Interviewer: What is the target?

Designer: It is an anti-sigma factor antagonist from Lentzea, or possibly one domain of that protein. The binder is a nanobody.

Interviewer: The target sequence is MRMSEHVPDVPDSVTATEVDGVPVVRVTGEVDEHTVEPIRSALTAQFDRHSPAIVLDLCATTFFGSTGLSVLVESQQRAENQDVVFAVVAPQRAVLRPMAVTGVDRVVHVHQTLPDALAAVRIQLVS

The starting nanobody is QVQLVESGGSLVQPGGSLRLSCAASGRTRSTNIIGWFRQAPGKEREFVAAIRLLNLRTNYADSAKGRFTLSRDNTKNTVYLQMNSLKPDDTAVYYCAARRRSPFSTEPEDYDYWGQGTQVTVSS

Where do they meet?

Designer: Numbering each chain sequentially, with no antibody scheme, the target's site includes helix residues Gln76, Glu80, Asp105 to Val107 and a stretch from Ala120 to Leu125. Strands contribute Val85, Ala87 and His109 to His111, and a loop adds Asp83. All three nanobody CDRs reach this surface. Every structure and outcome here is a prediction, and none comes from a binding measurement.

Interviewer: Each mutant is compared with the best design so far, the reference. What does the substitution S30G do?

Designer: It ranks better and becomes the reference. In CDR1, Ser30 only grazes the target's Asp83, as does glycine. Around it, the binder's Arg100 gains a salt bridge to Asp83 while Arg27 and Arg29 lose theirs, and its Arg52 stops packing on the target's Arg106. Glycine may free the loop to settle differently, though the contacts alone don't explain the gain.

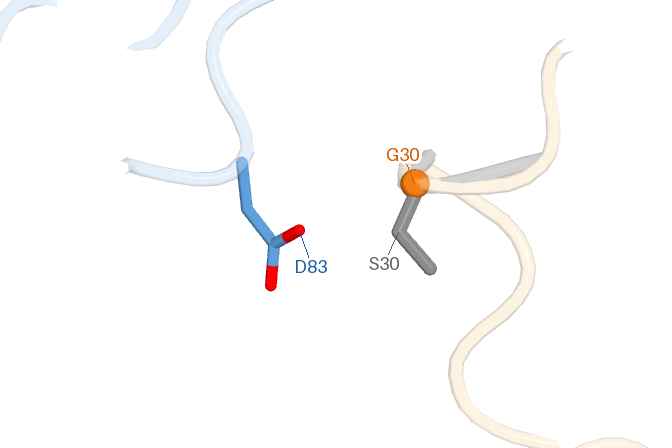
S30G beside the target's Asp83, with the old side chain in gray, the new in orange and target residues in blue. The close-ups each come from a single predicted structure, whose polar contacts are dashed; only those that persist from model to model count as bonds in the text.

Interviewer: What about R52S, in CDR2?

Designer: That mutant ranks far worse. Arg52 hydrogen-bonds to the backbone of the target's Arg106 and lies against His109, whereas with serine no reliable binding pose emerges. Serine is probably too short to reach either.

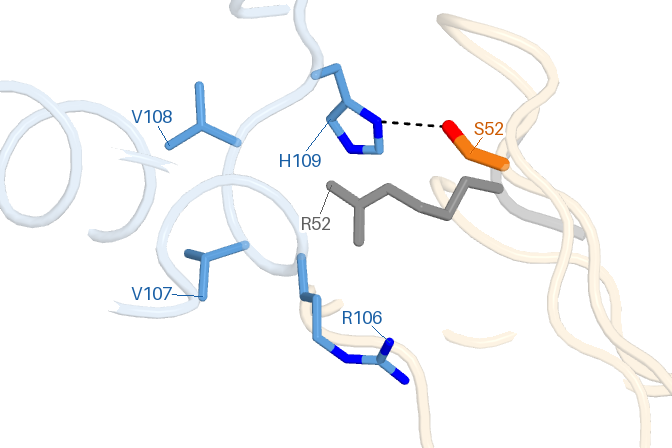
R52S with the target's Arg106, Val107, Val108 and His109.

Interviewer: And R29E, in CDR1?

Designer: It ranks far worse, and the complex cannot be modelled with confidence. Arg29 rests against the target's Pro52, Val85 and Leu125, hydrogen-bonds to the backbone of Asp83, and uses its own backbone to bond to Gln124. Glutamate is shorter, cannot donate that side-chain hydrogen bond, and would bring negative charge near Asp83. Any of these could contribute.

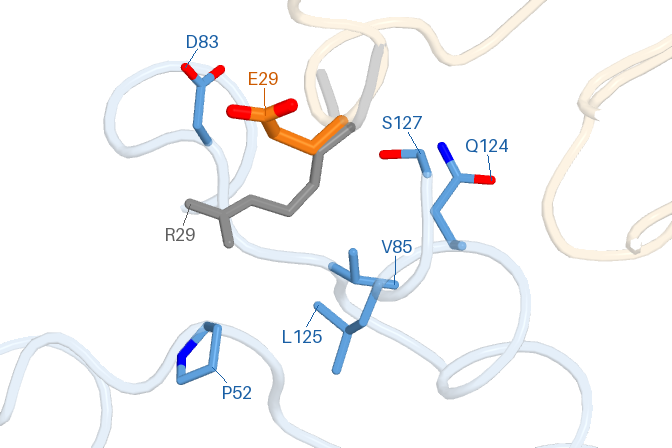
R29E laid onto the earlier design's pose, with the target's Pro52, Asp83, Val85, Gln124, Leu125 and Ser127.

Interviewer: How does L54N fare?

Designer: Far worse than the reference. Leu54, in CDR2, nestles among the target's Val85, Ala87, His109, Ala120 and Val121, a largely hydrophobic patch. The asparagine mutant has no dependable pose. Its side chain is similar in size but polar, and burying an amide there would likely cost it hydrogen bonds to water with little in return.

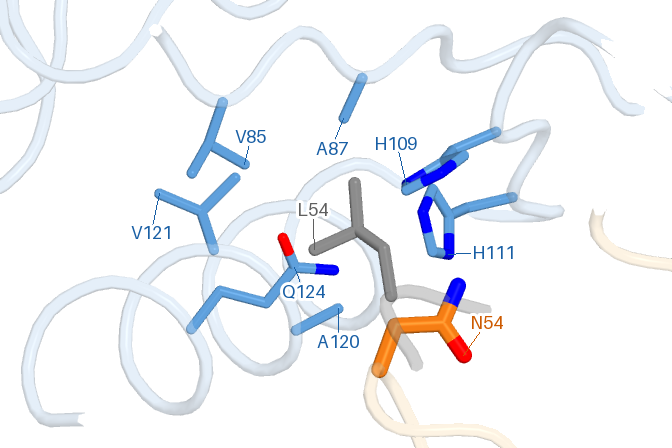
L54N among the target's Val85, Ala87, His109, Ala120 and Val121.

Interviewer: What happens with G30Q?

Designer: The mutant ranks worse, so Gly30 stays. Glutamine packs against the target's Asp83, which glycine only brushes. The binder also gains packing of Arg52 on Arg106 and a salt bridge from Arg101 to Glu80. Added contacts evidently need not improve a design. With both serine and glutamine below glycine, I infer that the loop benefits from flexibility or room here.

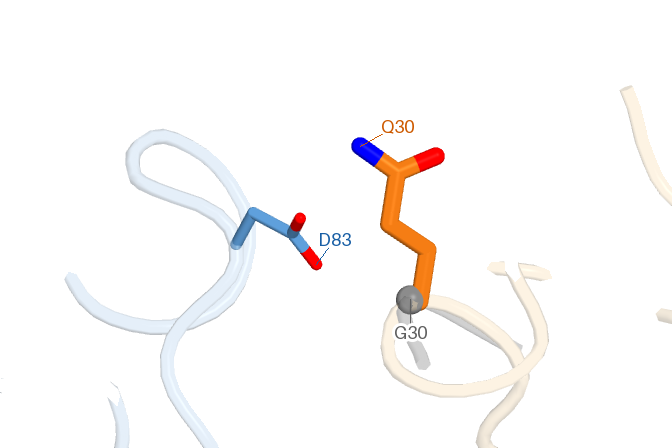
G30Q next to the target's Asp83.

Interviewer: In CDR3, what does S102D do?

Designer: It falls far below the reference, with no convincing pose. Ser102 sits against the target's Gln76, hydrogen-bonds to Glu80 through both backbone and side chain, and bonds to the backbone of Val107. A small hydroxyl can donate as well as accept hydrogen bonds. Aspartate normally only accepts them, is bulkier, and would probably be repelled by Glu80.

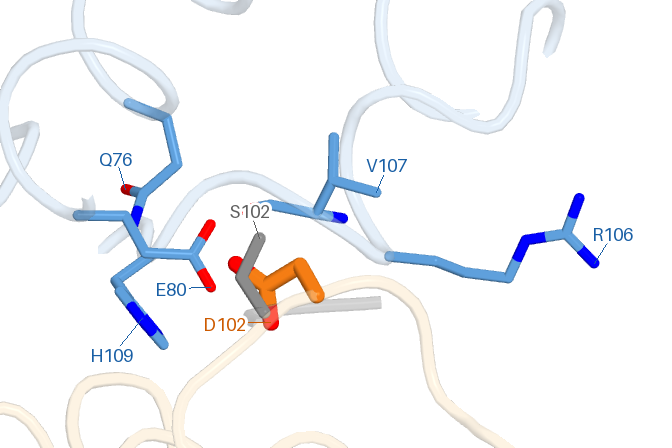
S102D with the target's Gln76, Glu80, Arg106, Val107 and His109.

Interviewer: And F104Y, in the same loop?

Designer: It ranks about the same, and the reference keeps phenylalanine. Phe104 has no consistent contact with the target, and tyrosine just skims Arg106. Elsewhere, the binder's Asn32 gains a hydrogen bond to Glu80 and packing on His109, Asn55 bonds to the backbone of Val110, and Ser102 loses its packing on Gln76. The ring seems peripheral enough that an extra hydroxyl matters little.

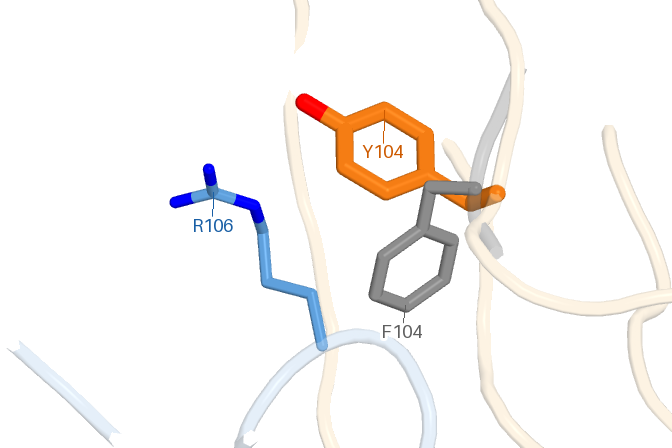
F104Y near the target's Arg106.

Interviewer: What about L53Q, in CDR2?

Designer: That one ranks worse. Leucine and glutamine alike make only glancing contact with the target's Gln124. The binder regains the salt bridge from Arg27 to Asp83 and the packing of Arg52 on Arg106, so the contacts don't account for the decline. Leu53 may help shape its own loop.

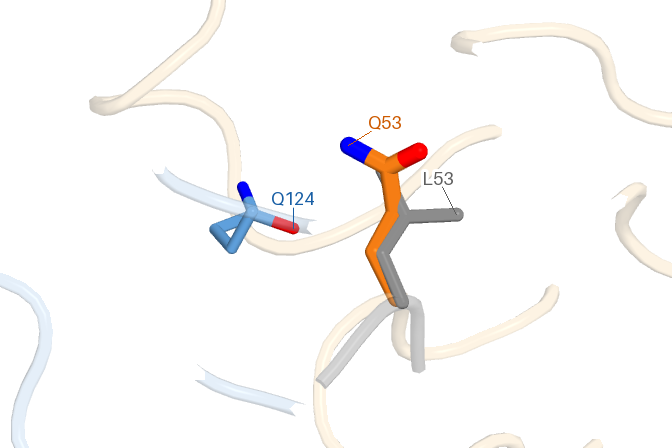
L53Q beside the target's Gln124.

Interviewer: How does R100N compare?

Designer: It ranks worse than the reference. In CDR3, Arg100 hydrogen-bonds to the backbone of the target's Glu80 and pairs with Asp83, while asparagine hardly reaches Glu80. Other binder arginines pick up contacts: Arg29 with Asp83, Arg101 with Glu80 and Arg52 with Arg106. These apparently don't replace a long, positive side chain spanning this acidic spot.

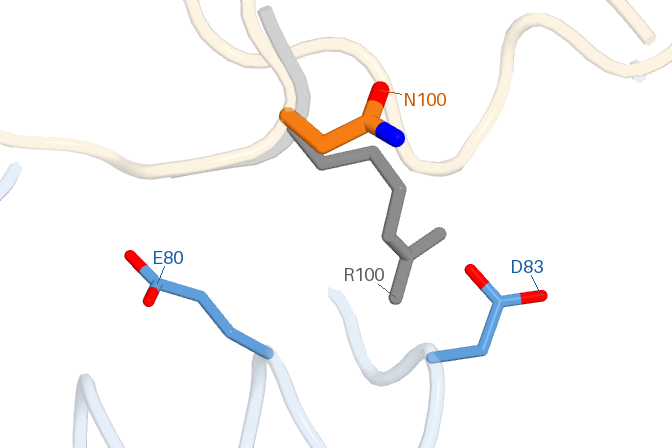
R100N with the target's Glu80 and Asp83.

Interviewer: What does L54F do?

Designer: The ranking is far worse. Leucine's fit against the target's Val85, Ala87, His109, Ala120 and Val121 gives way to a complex with no trustworthy pose. Phenylalanine is hydrophobic too, so that property seems insufficient. Its broad, rigid ring may not fit the space.

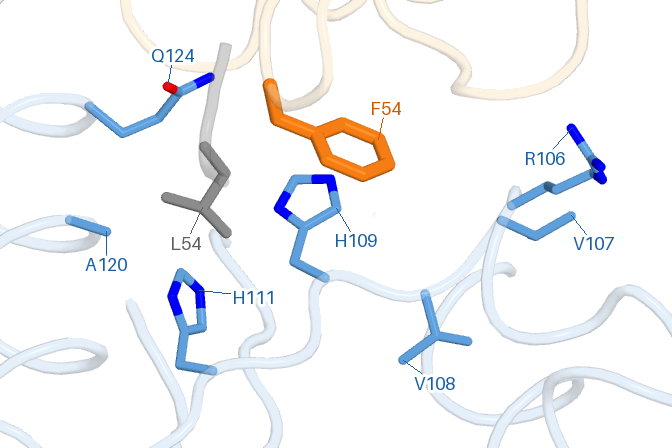
L54F with the target's Arg106 to His109, His111, Ala120 and Gln124.

Interviewer: And R29I?

Designer: It ranks far worse, with the binder's placement left uncertain. Isoleucine could in principle pack on the target's Pro52, Val85 and Leu125, but it is short, branched and unable to hydrogen-bond to the backbone of Asp83. Since neutral isoleucine fares poorly as well as glutamate, repulsion can't be the whole story. The position seems to need arginine's long stem and polar tip together.

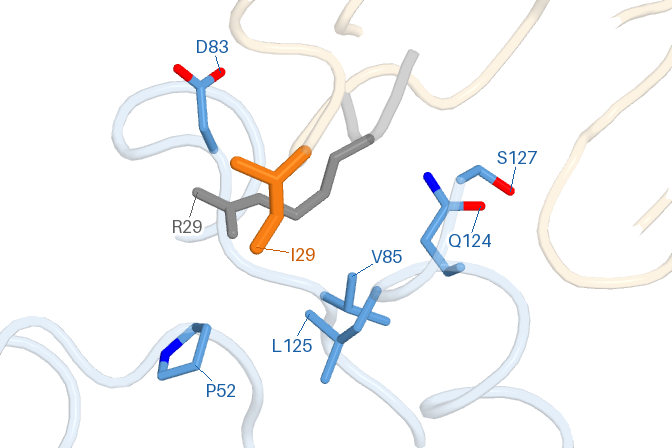
R29I with the target's Pro52, Asp83, Val85, Gln124, Leu125 and Ser127.

Interviewer: What happens with N55D, in CDR2?

Designer: This mutant ranks far better and is the new reference, carrying Gly30 with it. Aspartate packs on the target's His109 just as asparagine does. The added contact is nearby, where the binder's Arg52 now hydrogen-bonds to the backbone of Asp105. The negative charge may help position that arginine or interact favorably with the histidine, but both ideas are inferences.

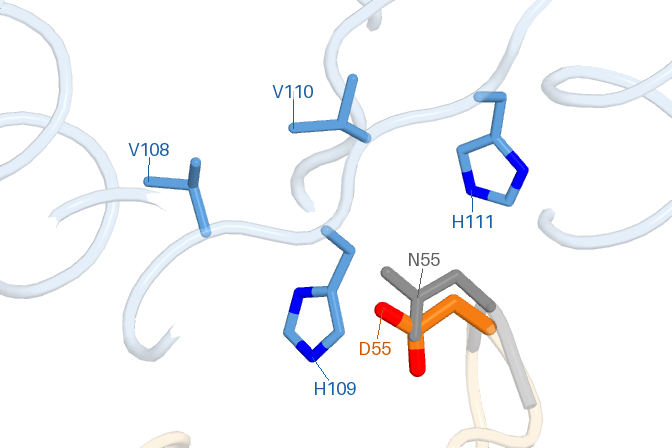
N55D beside the target's Val108, His109, Val110 and His111.

Interviewer: On that reference, how does L54I fare?

Designer: It ranks far worse. Isoleucine keeps contact with the target's His109 and Ala120 but loses Val85, Ala87 and Val121. The binder's Arg52 trades its hydrogen bonds to the backbones of Asp105 and Val108 for one to His109, and the backbone of Thr28 lets go of Gln124. The isomers differ in where they branch, which suggests that shape matters here and that a poor fit disturbs other contacts.

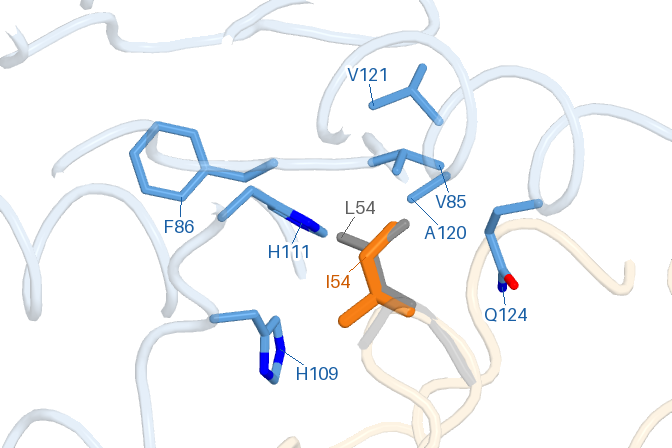
L54I with the target's Val85, Phe86, His109, His111, Ala120, Val121 and Gln124.

Interviewer: What about S102K?

Designer: Lysine ranks far worse and yields no reliable pose. A positive charge might look suitable beside the target's Glu80, but serine also fits against Gln76 and the backbone of Val107. With both charges faring badly, the likelier requirement is a small side chain that hydrogen-bonds at close range.

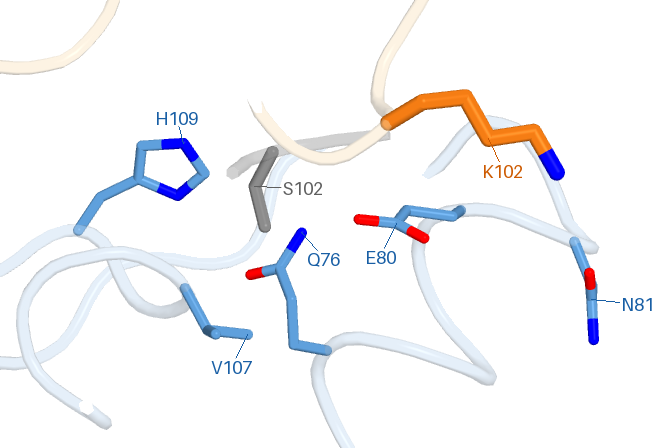
S102K with the target's Gln76, Glu80, Asn81, Val107 and His109.

Interviewer: And L54Y?

Designer: It comes out far worse, without a credible pose to replace leucine's packing on the target's hydrophobic patch. Tyrosine has phenylalanine's bulk plus a hydroxyl. Together with asparagine and isoleucine, these results suggest that the patch selects for size, shape and nonpolar character at once.

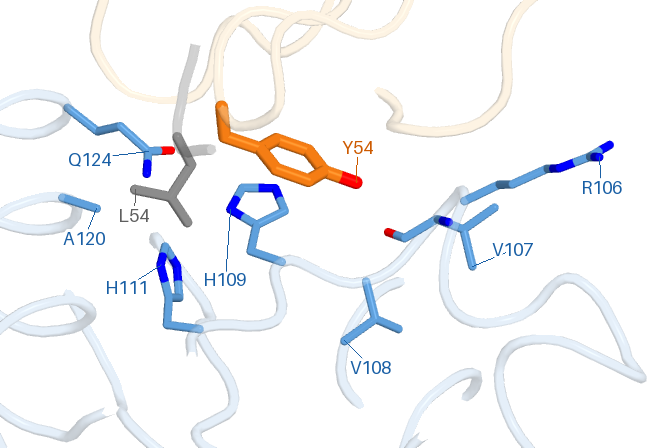
L54Y with the target's Arg106 to His109, His111, Ala120 and Gln124.

Interviewer: Which design is best overall?

Designer: The one with S30G and N55D. It ranks far better than the start, and its interface is predicted with confidence.

Its sequence is QVQLVESGGSLVQPGGSLRLSCAASGRTRGTNIIGWFRQAPGKEREFVAAIRLLDLRTNYADSAKGRFTLSRDNTKNTVYLQMNSLKPDDTAVYYCAARRRSPFSTEPEDYDYWGQGTQVTVSS

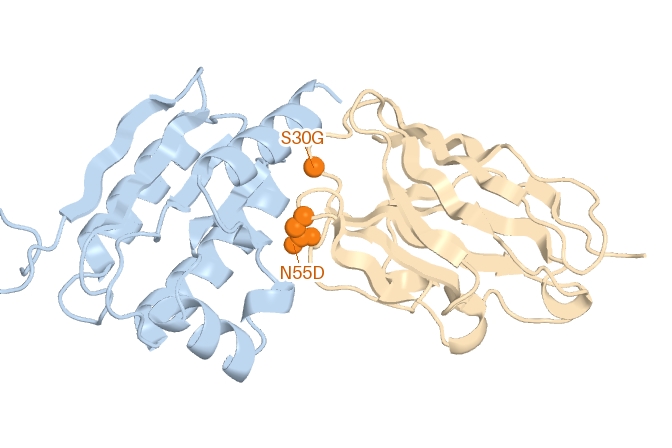
The final complex, with the target in pale blue, the binder in pale orange and the side chains that differ from the start as orange spheres.

Interviewer: What does this target want from a binder?

Designer: The predictions favor leucine at binder position 54, fitted to the patch around the target's Val85, Ala87, Ala120 and Val121, and a small serine at 102 beside Glu80 and Val107. They favor arginines at 29, 52 and 100, long enough to reach target backbone at Asp83, around Arg106 and at Glu80, respectively. Aspartate is preferred at 55, glycine at 30 and leucine at 53, while 104 accepts either phenylalanine or tyrosine. The modelled interface also holds the target's Gln124 through CDR1 backbone and framework Arg72, though no substitution tests those bonds directly.

The predictions argue against shortening the arginines at 29, 52 and 100, putting a larger, charged residue at 102, or replacing Leu54 with an amide, an aromatic ring or even its own isomer.